Client: The target is the bacterial CRISPR-associated endoribonuclease Cas2: MLVISYDISDDKLRTRFSKMLTKHGAIRLQNSVYEINNTNRVIDNMITIIEETFAKKFGGGDSVIIFDVSTVKLKKYGNAIHRDTDIVYF

The starting minibinder is: SPEEILAEAMRLLQPIFALLVEAWKQFAGSPEHQRRLDKLHNRAYKIALKIGDTGTATQEDVAELRDIKAQIEAIAAE

Consultant: Every structure and binding outcome here is a prediction from modelled target–binder complexes, not a measurement.

Client: The first trial makes the binder swaps R11->L/W24->Y. What happens?

Consultant: The variant is expected to be a much weaker binder than the start, our initial reference. On helix 1, R11 grazes target L74, while W24 lies against target L29, Q30 and V33. The variant has no reliable pose, so either swap could be responsible.

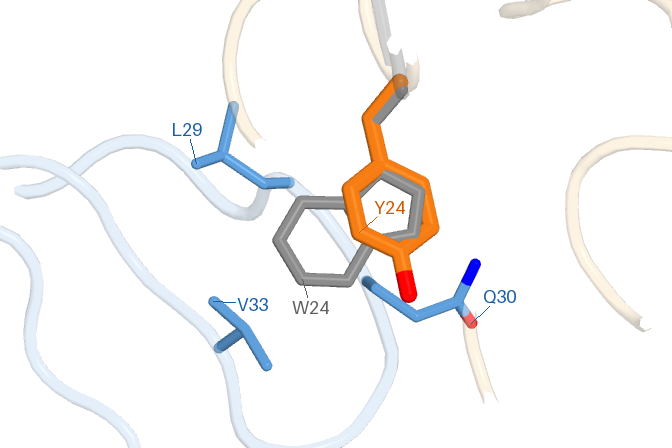
W24->Y overlaid on the earlier pose near target L29, Q30 and V33, with the old side chain gray, the new one orange and target residues blue. These views use one predicted model apiece and draw its polar contacts as dashes; the text counts only contacts that most of the models share.

Client: What about F17->K/A48->S?

Consultant: The predicted effect is strongly negative. F17 rests on target F67, and A48, on helix 2, meets target F90. No dependable complex emerges, plausibly because both swaps put polar groups against aromatic rings.

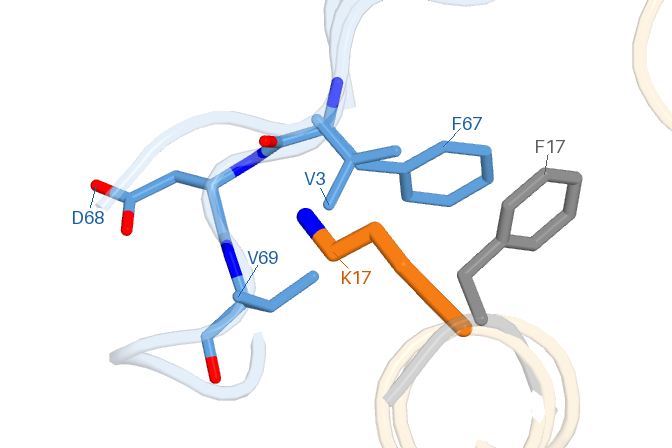
F17->K overlaid on the earlier pose, with target V3, F67, D68 and V69.

Client: And A18->L/Y45->F?

Consultant: This is computed to be favorable and becomes the reference. L18 keeps alanine's contact with target V69, offering more nonpolar surface. F45 still covers target S5, Y6, D7 and I65, but gives up tyrosine's hydrogen bonds to target D7 and S63.

The pose shifts: binder M10, Q14 and F17 gain target V72, F67 and V3 respectively, while binder L13 and A48 leave target F90. Better packing may outweigh the lost bonds, though neither swap can take sole credit.

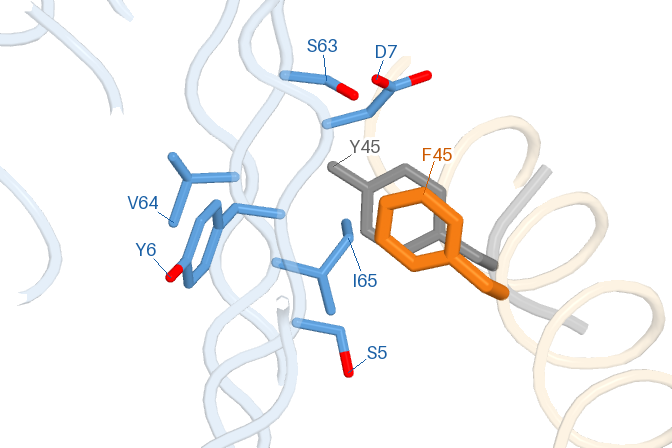
Y45->F beside target S5, Y6, D7, S63, V64 and I65.

Client: How does L49->D/D53->N fare?

Consultant: It is expected to be a weaker binder. In the reference, L49 nestles against target S63, I65 and K76, and D53 forms a salt bridge with that lysine. D49 takes over the bridge and hydrogen-bonds to S63, while N53 hydrogen-bonds to K76. These links apparently cannot replace leucine's packing, and binder M10, F17 and A48 also lose contacts.

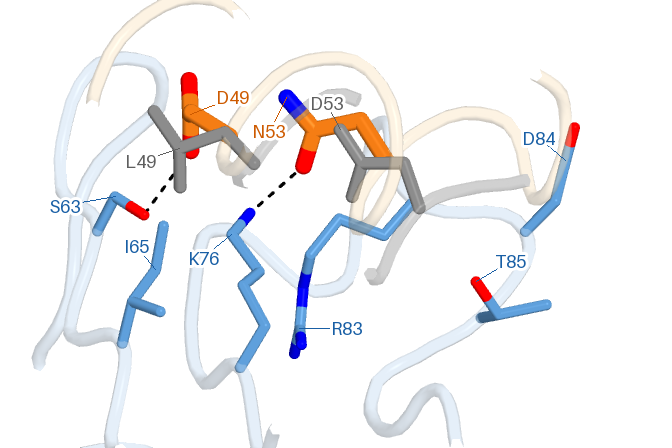
L49->D/D53->N near target S63, I65 and K76.

Client: What does L18->H/A48->S do?

Consultant: It is computed to be highly unfavorable. L18 touches target V69 and A48 now touches target L74, but the variant finds no trustworthy pose. Both sites probably prefer nonpolar partners. Serine at 48 is a recurring suspect, though never tested alone.

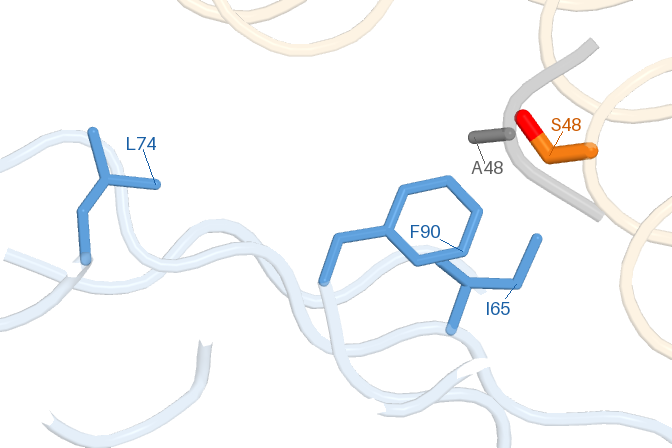
A48->S with target I65, L74 and F90.

Client: And M10->K/D38->H?

Consultant: The predicted effect is sharply negative, with no settled pose. M10 sits among target V72, L74 and F90, an oily patch likely to suit a charged lysine poorly. D38 leans on target Q30, so histidine there may contribute too.

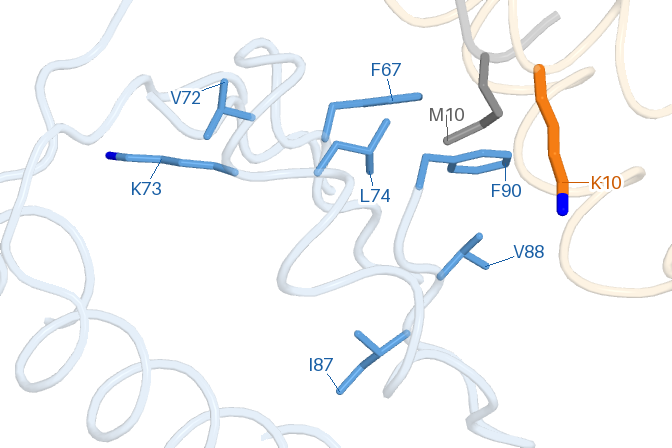
M10->K among target residues including V72, L74 and F90.

Client: What comes of A7->V/V21->N?

Consultant: A far weaker binder is expected. A7 touches target F90, V21 touches target M1 and L29, and the variant's placement is uncertain. Valine might crowd the first site, or asparagine might bury an unsatisfied amide at the second.

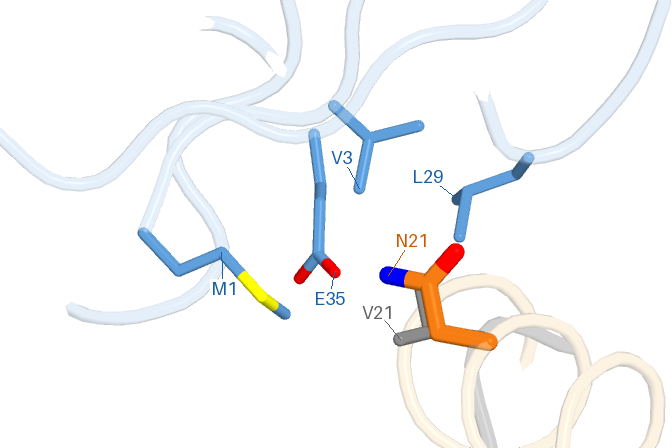
V21->N overlaid on the earlier pose, with target M1, V3, L29 and E35.

Client: What about W24->Y/A44->V?

Consultant: The predicted effect is positive, making this the reference. The smaller Y24 ring keeps target L29 and Q30 but loses V33. Binder K25 gains target L29, and binder M10 loses target L74. Position 44 has no lasting target contact with either side chain, so the gain is hard to assign. Since tyrosine is tolerated here, suspicion in the first trial moves toward R11->L.

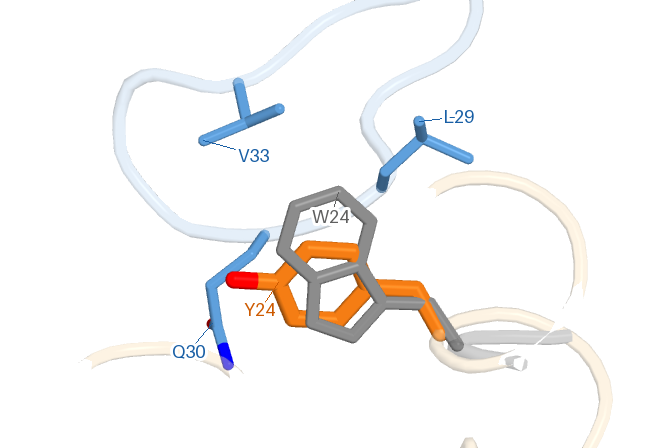
W24->Y beside target L29, Q30 and V33.

Client: And E3->R/H41->N?

Consultant: That is computed to be unfavorable. H41, on helix 2, hydrogen-bonds to target S5 and presses against V33, whereas the shorter asparagine only skims them. Position 3 stays clear of the target, so losing histidine's reach is the likelier cause.

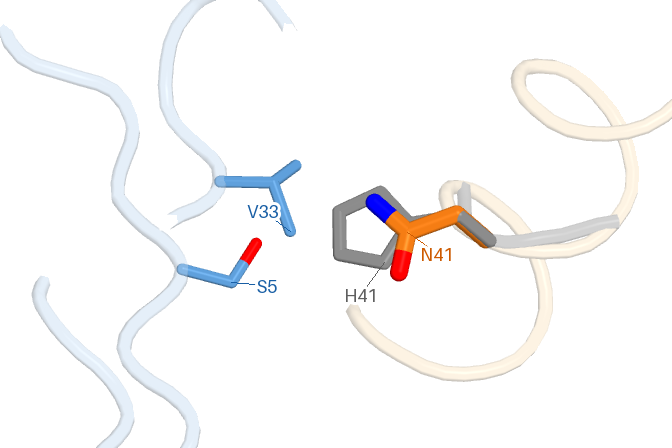
H41->N with target S5 and V33.

Client: How about I5->T/P15->T?

Consultant: This variant is expected to be a stronger binder and takes over as the reference. Neither helix 1 position holds a target contact before or after, so contacts don't explain it. Replacing proline restores a backbone NH and might steady the helix.

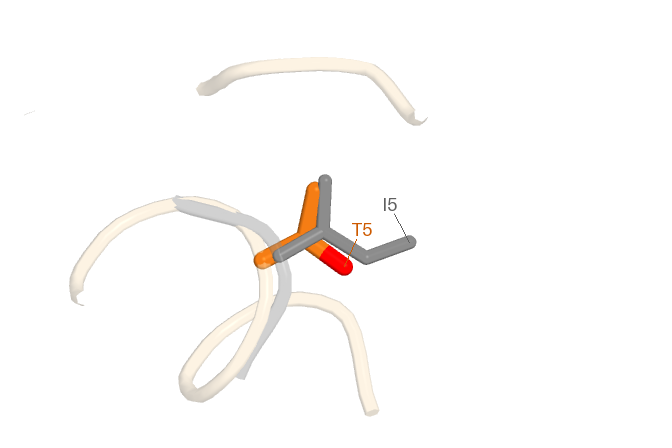
I5->T, with no target residue close enough to be drawn.

Client: What happens with F45->Y/L49->F?

Consultant: The pair is computed to be very unfavorable. F45 covers target S5, Y6, D7 and I65, and L49 lies one turn along, on target S63, I65 and K76. The variant has no convincing pose, perhaps because enlarging both neighbors overfills the space.

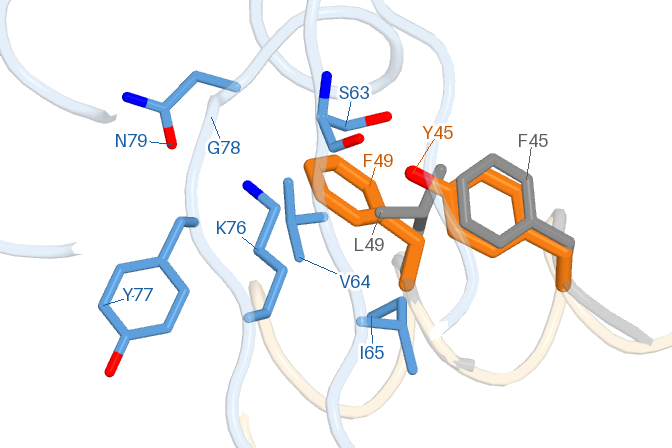
F45->Y/L49->F overlaid on the earlier pose near target S63, I65 and K76.

Client: And Y24->W/Q59->E?

Consultant: The predicted effect is about neutral, so the reference stays. Tryptophan recovers target V33, binder K25 loses target L29, and position 59, on helix 3, remains off the interface. Either ring seems to serve at 24, hinting that A44->V mattered in the earlier gain.

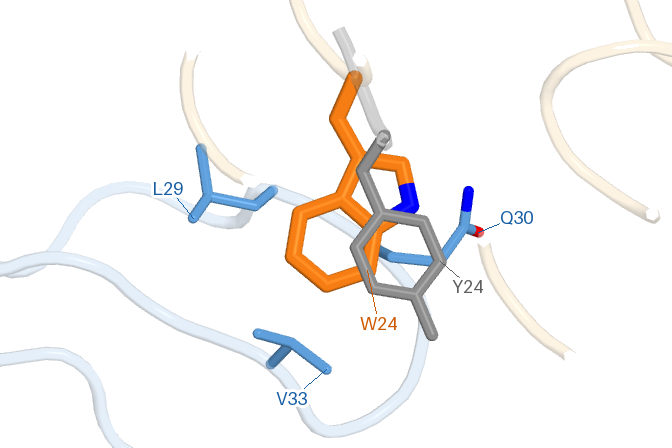
Y24->W beside target L29, Q30 and V33.

Client: What about L13->I/K46->D?

Consultant: This is expected to be a much weaker binder, without a reliable pose. L13 rests on target F67, and isoleucine, branching closer to the backbone, may fit less well. K46 has no regular target contact, but its charge reversal could also matter.

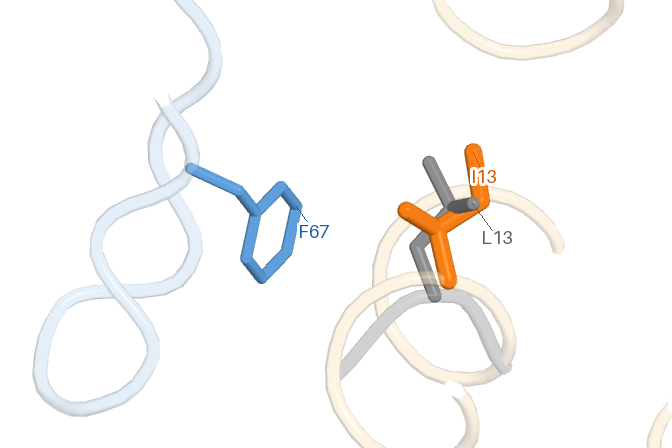
L13->I overlaid on the earlier pose, next to target F67.

Client: And F17->Y/F45->M?

Consultant: The predicted effect is heavily negative. Y17 retains phenylalanine's contacts with target V3 and F67. M45, however, only brushes target S5 and loses Y6, D7 and I65. That suggests 45 needs a broad, flat ring, although burying Y17's hydroxyl may cost something too.

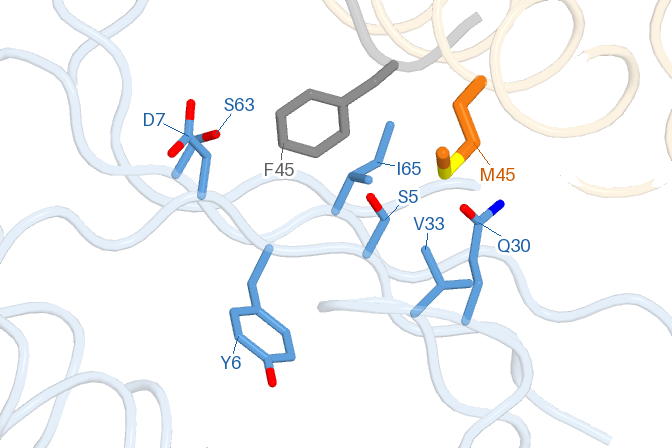
F45->M with target residues including S5, Y6, D7 and I65.

Client: How does E22->L/F45->Y come out?

Consultant: It is computed to be strongly unfavorable. Position 22 stays out of contact. Y45 gains hydrogen bonds to the side chain and backbone of target S63 but loses Y6. The pose moves, and binder L18, A48 and L49 lose target V69, I65 and K76 respectively. Accommodating the hydroxyl may disturb the surrounding packing.

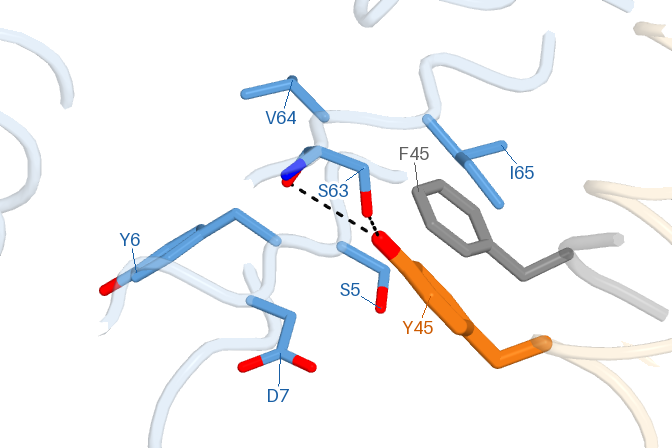
F45->Y near target S5, Y6, D7, S63 and I65.

Client: And F45->Y/I51->H?

Consultant: A far weaker binder is expected. Y45 keeps the ring's contacts and hydrogen-bonds to target D7 and S63, while H51 scarcely reaches target L74, which isoleucine packs against. Binder Q14 gains target V69, but binder V21 loses target M1, and binder A48 and L49 lose target I65. Again, extra hydrogen bonds accompany lost packing, though histidine may share the blame.

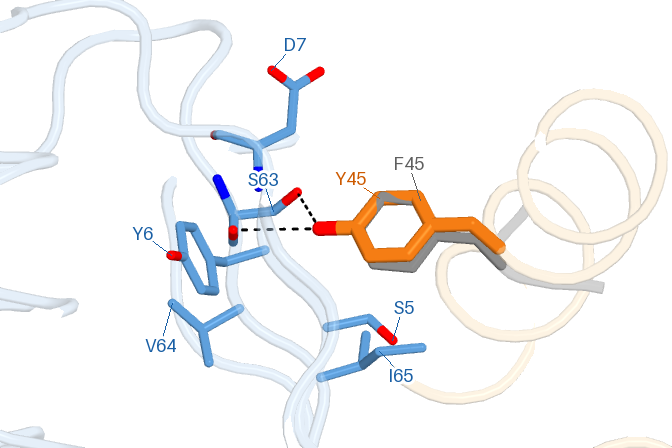
F45->Y with target S5, Y6, D7, S63, V64 and I65.

Client: What about L13->V/G52->W?

Consultant: The predicted effect is severely negative, and no credible pose results. Valine may be too short to replace L13 against target F67. G52 just grazes target L74 and K76, where a bulky tryptophan could clash.

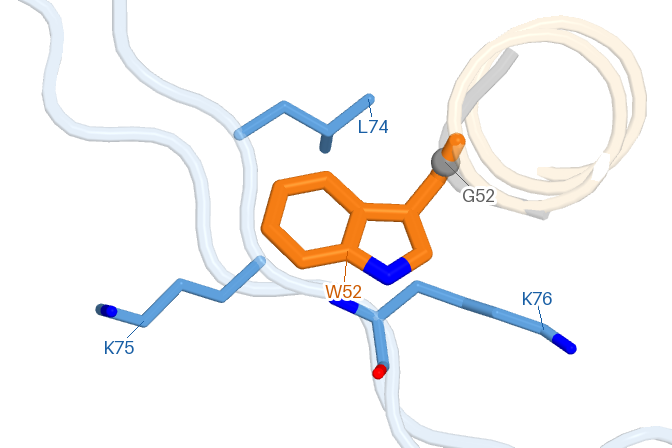
G52->W overlaid on the earlier pose, with target L74, K75 and K76.

Client: Which design is best overall?

Consultant: The one carrying I5->T/P15->T/A18->L/W24->Y/A44->V/Y45->F. It is expected to be a much stronger binder than the start, and its interface is modelled with confidence.

Its sequence is: SPEETLAEAMRLLQTIFLLLVEAYKQFAGSPEHQRRLDKLHNRVFKIALKIGDTGTATQEDVAELRDIKAQIEAIAAE

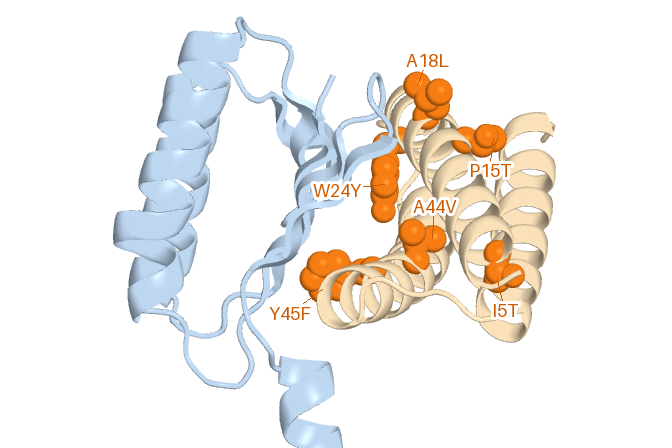
The final complex, with the target pale blue, the binder pale orange and side chains that differ from the start as orange spheres.

Client: So what does this target want from a binder?

Consultant: The predictions favor two helices laying mostly nonpolar side chains across its strands, though paired swaps make individual preferences tentative. On helix 1, that means M10 at target V72, L13 and F17 at target F67, L18 at target V69, and V21 at target M1 and L29. Tyrosine or tryptophan at 24 covers target L29 and Q30.

On helix 2, they favor phenylalanine at 45 over target S5, Y6, D7 and I65, a small A48 and aliphatic L49 at target I65, and I51 at target L74.

Polar links complete the interface: binder Q14 to target V69's backbone, K25 to target E35, Q34 to target Q30, H41 to target S5, and D53 to target K76.

The predictions argue against polar or charged replacements at the nonpolar contacts, isoleucine or valine at 13, tyrosine or methionine at 45, a shorter side chain at 41, and added bulk at 49 or 52. Above all, they disfavor trading close packing for extra hydrogen bonds.